# An antibody Fv against a fungal EthD domain

A glutamate on one of the target's helices sits where the CDR3 loops of both antibody chains meet. In the starting model, lysines and an aspartate on either side of it offered further charged partners. The target is an EthD domain-containing protein from Pleosporales. All structures and effects on binding described here were computed, not measured.

Target sequence: MGELSSLPCIRVQLCLKKKDEVTDDFFHNYWKGNHVNLALENKNFVDCVIRYNQFHTSPRFKQAAGDFKIPVLEYDRIAEVWVKDIESWQSVVTDPTFVKAIAKDEDNFIKAPIHIMLGYDNTVICEAFNES

Starting Fv: VH: DVQLQESGPSLVKPSQTLSLTCSVTGDIRYAKGLSWIRKFPGNRLEYMGYVTVSGDTNYNPSLKSRISITRDTSKNQYYLDLNSVTTEDTATYYCANLFYGYWGQGTLVTVSA VL: DIVLTQSPATLSVTPGNSVSLSCRASQSVDTDLHWYQQKSHESPRLLIKYEDILESGIPSRFRGRGRGTRFRLSINSVETEDFGMYFCQQRSRHSVTFGGGTKLEIK

Co-folded model of the target and the binder:
Amino acid sequence: MGELSSLPCIRVQLCLKKKDEVTDDFFHNYWKGNHVNLALENKNFVDCVIRYNQFHTSPRFKQAAGDFKIPVLEYDRIAEVWVKDIESWQSVVTDPTFVKAIAKDEDNFIKAPIHIMLGYDNTVICEAFNES
Amino acid sequence: DVQLQESGPSLVKPSQTLSLTCSVTGDIRYAKGLSWIRKFPGNRLEYMGYVTVSGDTNYNPSLKSRISITRDTSKNQYYLDLNSVTTEDTATYYCANLFYGYWGQGTLVTVSA
Amino acid sequence: DIVLTQSPATLSVTPGNSVSLSCRASQSVDTDLHWYQQKSHESPRLLIKYEDILESGIPSRFRGRGRGTRFRLSINSVETEDFGMYFCQQRSRHSVTFGGGTKLEIK
Repeated sequence: MGELSSLPCIRVQLCLKKKDEVTDDFFHNYWKGNHVNLALENKNFVDCVIRYNQFHTSPRFKQAAGDFKIPVLEYDRIAEVWVKDIESWQSVVTDPTFVKAIAKDEDNFIKAPIHIMLGYDNTVICEAFNES
Repeated sequence: DVQLQESGPSLVKPSQTLSLTCSVTGDIRYAKGLSWIRKFPGNRLEYMGYVTVSGDTNYNPSLKSRISITRDTSKNQYYLDLNSVTTEDTATYYCANLFYGYWGQGTLVTVSA
Repeated sequence: DIVLTQSPATLSVTPGNSVSLSCRASQSVDTDLHWYQQKSHESPRLLIKYEDILESGIPSRFRGRGRGTRFRLSINSVETEDFGMYFCQQRSRHSVTFGGGTKLEIK
């Protein structure tokens, strides 16, 4: 390591299921579009989050995953944010503006409960990133 | 902070296209997505539409047949085109981020022969 | 489309008195209702977001309340700087609309 060390980014994964009455196409388009805009319209979110990624799956991907003969997670989407520290993320999720905008909007298409994982990345292979 | 500035012609002839530009300066992290709003004589505000960070648009249904909102992220500029204008389109036009509460100063556009 | 109806259209008040402005939605907007002030020759200024959250820098004499279809903006002890137009705005789902406005003027 050089003269300086980096603090690891913390990765937050929020695992989501769609409500039964919501179609997969509606969830895909709404989450990708309208719901993202609510997050980007929150100053605390924008100040806290270094990277925001949306993981999408589908019945076809779930079927293909089943062919690997190990248990397939029953989630439909994973929201992923990379943050500098847990305290900043806690400040975002407890912000009344965030709660009224995001939590209320989620009730329209997301089935409770939302499950969470916290961790950090250890990138081992990044060929396209390093060679492009 | 974010600053918004409208620019374009102040006079447009009926049946032509009204074209305006909104230039965004400052901390553009807080300028994702942008709305166009107009104020008619008599102080009535009308939402015209917005464009998101991903380029998706949402338009007021009453304008949907003749409005186009676009953006150029490399220039931090947003554009309003309103086709087939009439004298009833005379208004002060604002660009705004309705979520952070940033508004331009507004530009008066008069539609007359 | 969700129609927002504001009342009264004009409200005359002596500085120091308190007032309450009404906004009624044609359909439920839950708490997705916001309030703007516009003074003469100025751009609109966001006062309150999501029903009752006061925007940074707005005096605490402004207060919002409501849910669903009925909302009120209260101004406790009106000051001379408060005169102007007040608009409610909703942003539910795929729709953004403004109310017709209430003009707050000196009595």

Numbering is sequential along each chain and follows no antibody scheme. Each step was compared with the parent, the best design up to that point, and its substitutions were kept only if it did better.

## The CDR3 loops and their neighbors

Step 1 combined light-chain Thr31→Glu and His94→Met. The threonine had grazed target Lys100, and the histidine had no steady partner. Predicted binding was greatly reduced. The model could not place the variant reliably, and the sparse original contacts do not explain the loss.

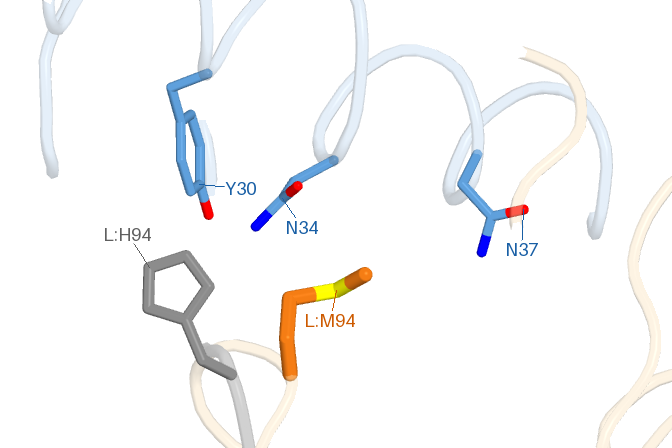
Light-chain His94→Met near target Tyr30, Asn34 and Asn37, with the old side chain gray, the new one orange and target residues blue. Here and below, any dashes link polar atoms that lie close in one sampled model; the discussion ignores those that don't recur across predictions.

Step 2 made heavy-chain Tyr30→Gly and Tyr100→Asn. Tyr30 had lain against target Lys43, Val46 and Asp47, hydrogen bonding to both charged residues. Tyr100 had covered target Glu41 through Lys43 and bonded to the Leu40 backbone. The calculation disfavored the pair. No dependable binding mode emerged, plausibly because both rings had supplied broad contact surfaces.

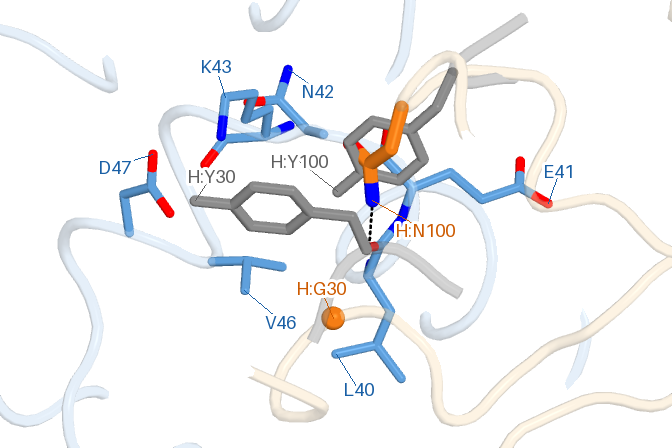
Heavy-chain Tyr30→Gly and Tyr100→Asn beside target Leu40 through Lys43, Val46 and Asp47.

In step 3, heavy-chain Gly33→Leu, at a position without steady contacts, accompanied heavy-chain Tyr100→Leu, replacing the ring over target Glu41 through Lys43. Predicted binding improved, and this became the parent. Leu33 reached target Asn37, Leu40 and Glu41, while Leu100 kept the tyrosine's packing without its hydrogen bond. Filling the space beside the helix may have helped, though neither leucine was tested alone.

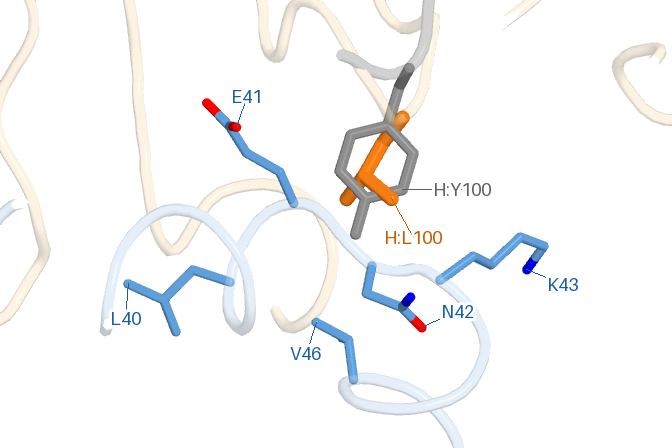
Heavy-chain Tyr100→Leu beside target Leu40 through Lys43 and Val46.

Step 4 tried heavy-chain Phe99→Val and Tyr102→Leu. Phe99 had rested on target Glu41, while Tyr102 only brushed target Lys43. The variant was a far poorer predicted binder. Its placement was uncertain, but a short, branched valine may not reach the glutamate, and Tyr102 may have supported the loop.

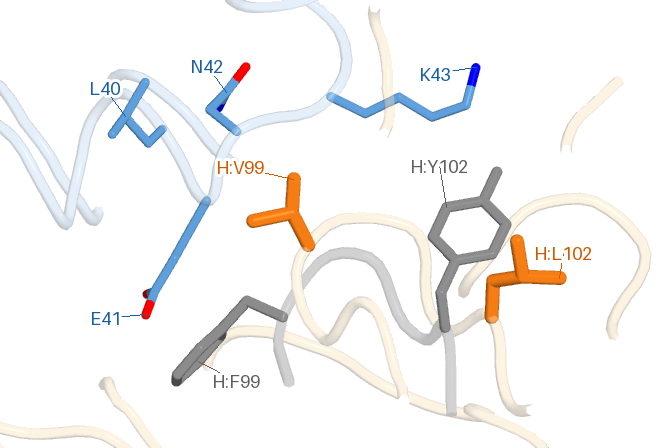
Heavy-chain Phe99→Val and Tyr102→Leu near target Leu40 through Lys43.

Step 5 made heavy-chain Phe99→Met and light-chain Arg91→Lys. Both old residues had met target Glu41, the first by packing and the second through a salt bridge. The calculation favored the pair, and both were carried forward. Those interactions survived, Lys91 added a hydrogen bond to target Asn37, and light-chain Asp32 gained a salt bridge to target Lys104. Heavy-chain Tyr50 lost its bond to Asn37. Slimmer, flexible side chains may fit better around the glutamate.

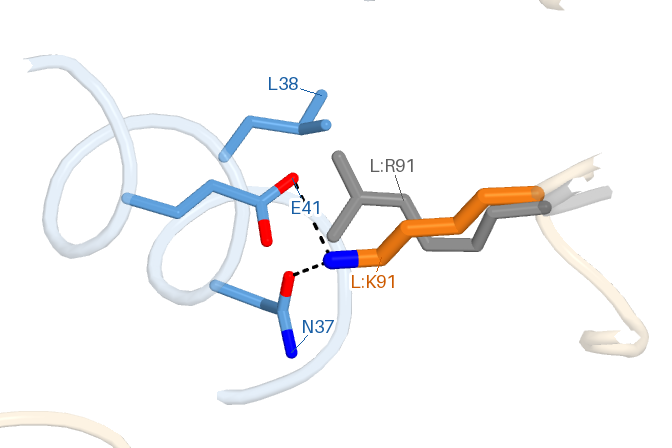
Light-chain Arg91→Lys beside target Asn37, Leu38 and Glu41.

## CDR-H1 and the flanks of the site

Step 6 paired heavy-chain Tyr30→Lys with light-chain Arg93→Gly. The tyrosine had spanned target Lys43, Val46 and Asp47. The arginine had contacted target Tyr30 and Asn108, with its backbone bonded to target Asn34. Predicted binding fell. Lys30 formed a salt bridge with Asp47 but approached the like-charged Lys43, and Gly93 retained only a faint contact with Asn34. Either the repulsion or the lost packing could be responsible.

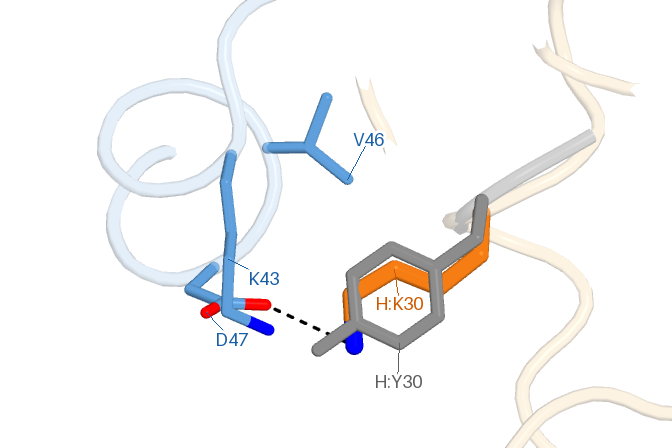
Heavy-chain Tyr30→Lys beside target Lys43, Val46 and Asp47.

Step 7 made heavy-chain Met99→Phe, restoring the original residue against target Glu41, and light-chain Arg93→Ile, at the contact with target Tyr30, Asn34 and Asn108. This was a poorer predicted binder. Phe99 still met Glu41, but Ile93 kept only the Tyr30 contact. Losing the backbone bond to Asn34 may have mattered, although the return to phenylalanine could also have contributed.

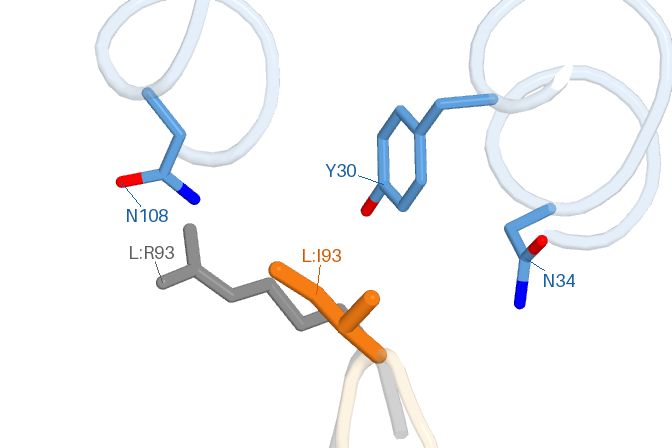
Light-chain Arg93→Ile near target Tyr30, Asn34 and Asn108.

Step 8 introduced heavy-chain Arg29→Met and light-chain Tyr50→Gln. Arg29 had engaged target Asp47 through a salt bridge and a backbone hydrogen bond. Tyr50 had lain across target Thr97, Lys100 and Ala101. The calculation strongly disfavored the result. Met29 touched only target Val46, and Gln50 bonded to the Thr97 backbone but lost Ala101. The new bond apparently could not offset giving up a charge pair and a flat ring.

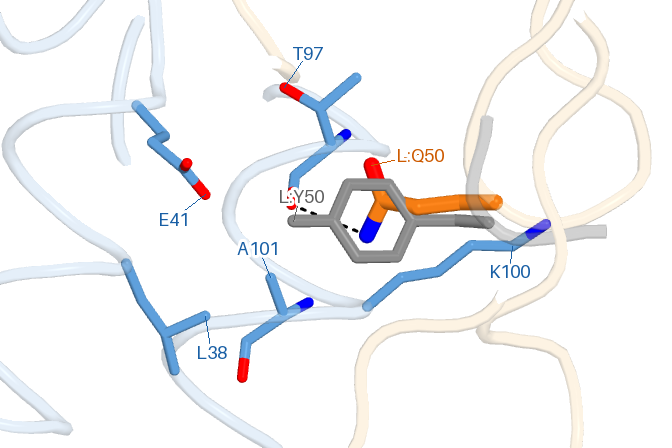
Light-chain Tyr50→Gln with target Leu38, Glu41, Thr97, Lys100 and Ala101.

In step 9, heavy-chain Tyr30→Val replaced the ring on target Lys43, Val46 and Asp47, and heavy-chain Met99→Lys changed the residue on target Glu41. Predicted binding dropped sharply, and the model found no trustworthy arrangement. Valine lacks the tyrosine's reach and hydroxyl, and the lysine may have put a second positive charge near light-chain Lys91.

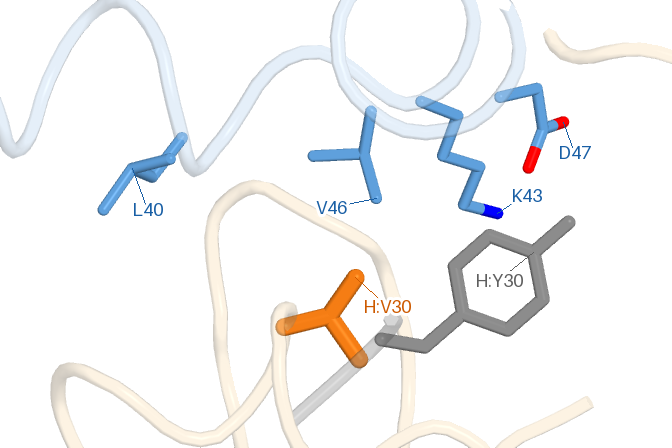
Heavy-chain Tyr30→Val near target Leu40, Lys43, Val46 and Asp47.

Step 10 joined heavy-chain Arg29→Ile, at the salt bridge to target Asp47, with heavy-chain Met99→Lys over target Glu41. The outcome was a much poorer predicted binder. Ile29 reached only target Val46, and Lys99 lay against Glu41 without forming a salt bridge. The light-chain links from Asp32 to target Lys104 and from Lys91 to target Asn37 disappeared. The design seems to have traded a paired charge for an unpaired one.

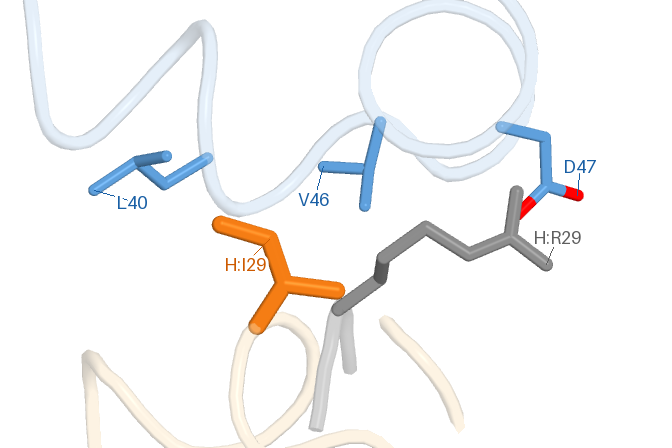
Heavy-chain Arg29→Ile near target Leu40, Val46 and Asp47.

Step 11 tested heavy-chain Tyr30→His, on the target's Lys43–Asp47 patch, alongside heavy-chain Met99→Lys, on target Glu41. Predicted binding was reduced. His30 kept a hydrogen bond to Asp47 but lost the packing, and heavy-chain Asp27 moved close to that like-charged residue. Lys99 again made no salt bridge, suggesting that a nearby opposite charge is not enough without suitable geometry.

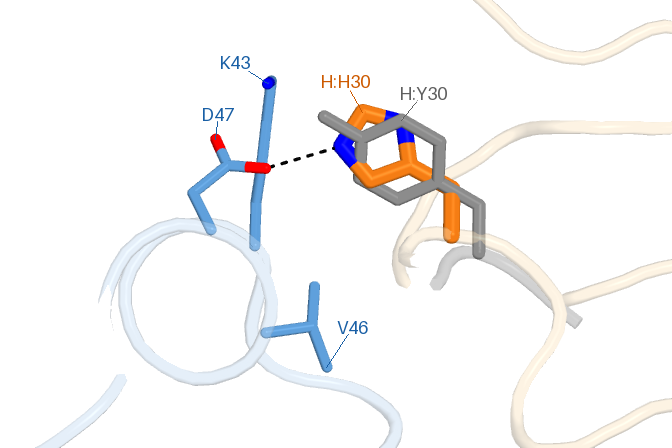
Heavy-chain Tyr30→His beside target Lys43, Val46 and Asp47.

## CDR-H2 and the surrounding contacts

Step 12 made heavy-chain Thr52→Asp and Val53→Tyr. Thr52 had touched target Leu40, whereas Val53 had no lasting contact. The variant was a better predicted binder and became the parent. Asp52 hydrogen bonded to target Asn37. Tyr53 covered target Val36 and Leu40 and bonded to the target Lys32 backbone. Burying that hydrophobic patch while satisfying polar groups probably helped. Heavy-chain Arg29 also shifted its backbone partner from target Asp47 to Val46.

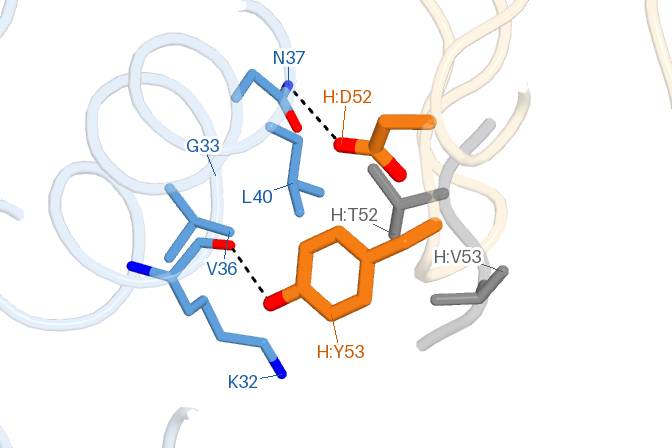
Heavy-chain Thr52→Asp and Val53→Tyr beside target Lys32, Gly33, Val36, Asn37 and Leu40.

Step 13 combined heavy-chain Tyr53→Ser with light-chain Tyr50→Met, replacing one ring on target Val36 and Leu40 and another on target Thr97, Lys100 and Ala101. Predicted binding was much reduced. Ser53 scarcely reached its patch, Met50 lost Thr97, and light-chain Arg93 no longer bonded to target Asn34. Lost coverage of both helices is the likely explanation.

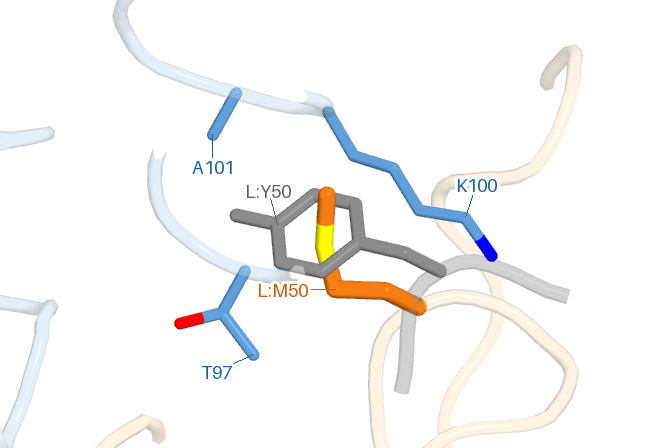
Light-chain Tyr50→Met beside target Thr97, Lys100 and Ala101.

Step 14 tried heavy-chain Tyr53→Leu, at the contact with target Lys32, Val36 and Leu40, and light-chain Ile53→Phe, over target Pro96 and Thr97. The calculation disfavored this pair. Phe53 kept the isoleucine's partners, but Leu53 held only Leu40, and the light-chain bond to target Asn34 was lost. Hydrophobicity alone may be insufficient at heavy-chain position 53.

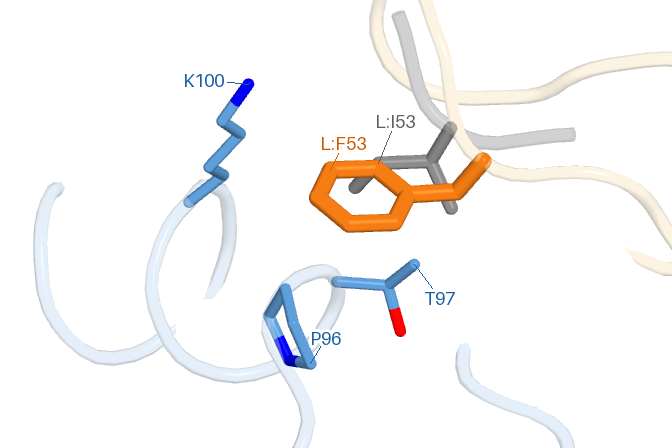
Light-chain Ile53→Phe beside target Pro96, Thr97 and Lys100.

In step 15, heavy-chain Tyr30→Val, at target Lys43, Val46 and Asp47, came with light-chain Asp32→Glu, at the salt bridge to target Lys104. Predicted binding declined. Val30 had no stable partner, Glu32 only skimmed Lys104, and light-chain Glu51 lost its bridge to target Lys100. New contacts elsewhere apparently did not compensate. Even with the same charge, an extra methylene may misplace a carboxylate.

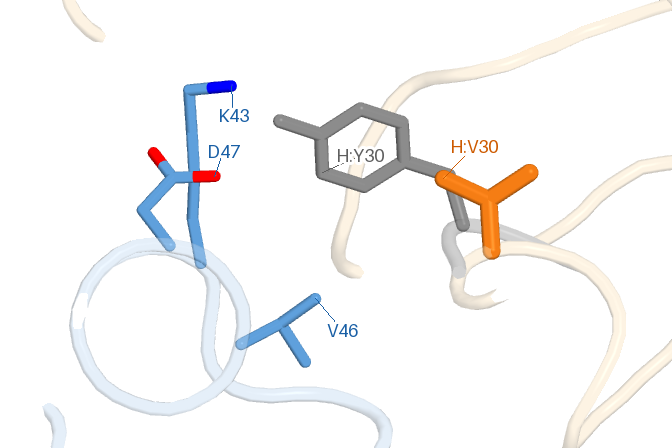
Heavy-chain Tyr30→Val beside target Lys43, Val46 and Asp47.

Step 16 made heavy-chain Tyr53→Trp and light-chain Arg93→Gln. The tyrosine had engaged target Lys32, Val36 and Leu40, and the arginine had met target Tyr30 and Asn34. Predicted binding was essentially unchanged, so the parent stayed. Trp53 reproduced the packing and the backbone bond. Gln93 lay against Tyr30 and hydrogen bonded to it, perhaps making up for the lost Asn34 bond. Both looked like workable alternatives, though they were only tested together.

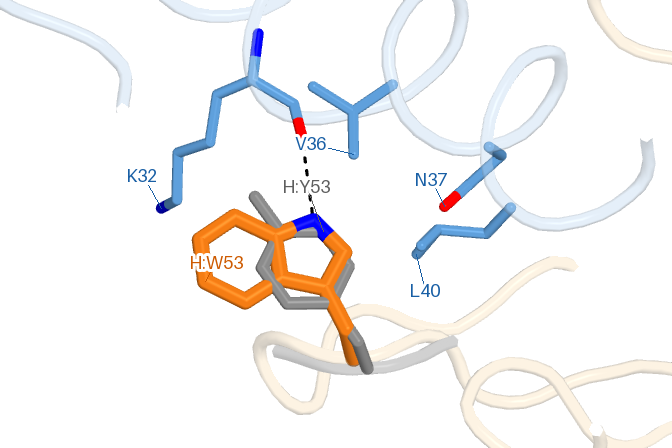
Heavy-chain Tyr53→Trp beside target Lys32, Val36, Asn37 and Leu40.

Step 17 paired heavy-chain Tyr53→Asp, on target Val36 and Leu40, with light-chain Lys91→Asn, at the salt bridge to target Glu41. The result was a poorer predicted binder. Asp53 made only glancing contact with Leu40, Asn91 found no steady partner, and light-chain Arg93 lost its contacts as neighboring His94 took over target Asn34. A short acid probably suits the hydrophobic patch poorly, and asparagine cannot supply a countercharge for the glutamate.

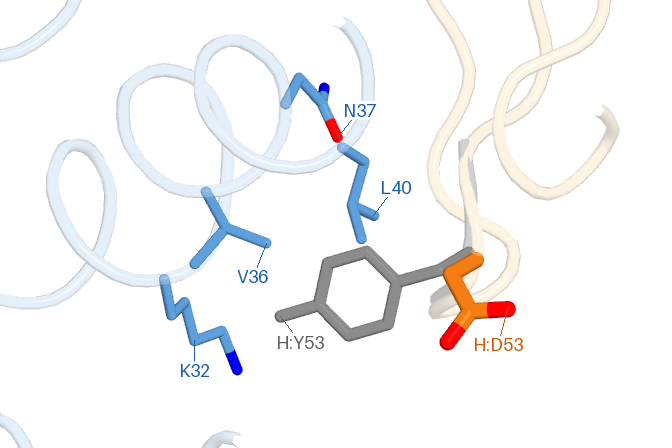
Heavy-chain Tyr53→Asp beside target Lys32, Val36, Asn37 and Leu40.

## The whole interface

The best design came from step 12. It carried heavy-chain Gly33→Leu, Thr52→Asp, Val53→Tyr, Phe99→Met and Tyr100→Leu, plus light-chain Arg91→Lys. Its predicted binding was far better than that of the starting Fv, and its interface was modelled with confidence.

Final Fv: VH: DVQLQESGPSLVKPSQTLSLTCSVTGDIRYAKLLSWIRKFPGNRLEYMGYVDYSGDTNYNPSLKSRISITRDTSKNQYYLDLNSVTTEDTATYYCANLMLGYWGQGTLVTVSA VL: DIVLTQSPATLSVTPGNSVSLSCRASQSVDTDLHWYQQKSHESPRLLIKYEDILESGIPSRFRGRGRGTRFRLSINSVETEDFGMYFCQQKSRHSVTFGGGTKLEIK

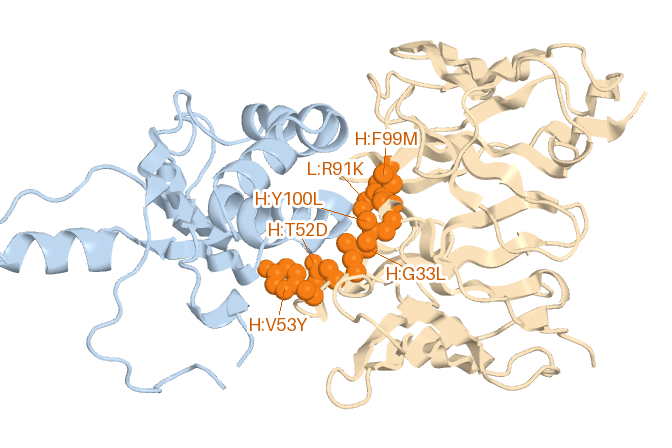
The final complex, with the target pale blue, the binder pale orange and side chains that differ from the start as orange spheres.

Because substitutions came in pairs, preferences at single positions remain inferences. Around target Glu41, the predictions favor a positive partner at light-chain 91 and uncharged, hydrophobic side chains at heavy-chain 33, 99 and 100. Target Val36 and Leu40 appear to want a large aromatic at heavy-chain 53 that can also donate a hydrogen bond to the Lys32 backbone, with an acceptor at heavy-chain 52 for Asn37.

On one flank, the predictions favor heavy-chain Arg29 and Tyr30 against target Lys43, Val46 and Asp47. On the other, they favor light-chain Tyr50 across target Thr97 through Ala101, with light-chain acids at 30, 32, 51 and 52 facing target Lys100 and Lys104. A long polar side chain at light-chain 93 suits target Tyr30.

The changes to avoid are those that recurred in disfavored designs: lysine at heavy-chain 99, a hydrophobic replacement for heavy-chain Arg29, and smaller or nonaromatic residues in place of the tyrosines at heavy-chain 30 and 53 and light-chain 50.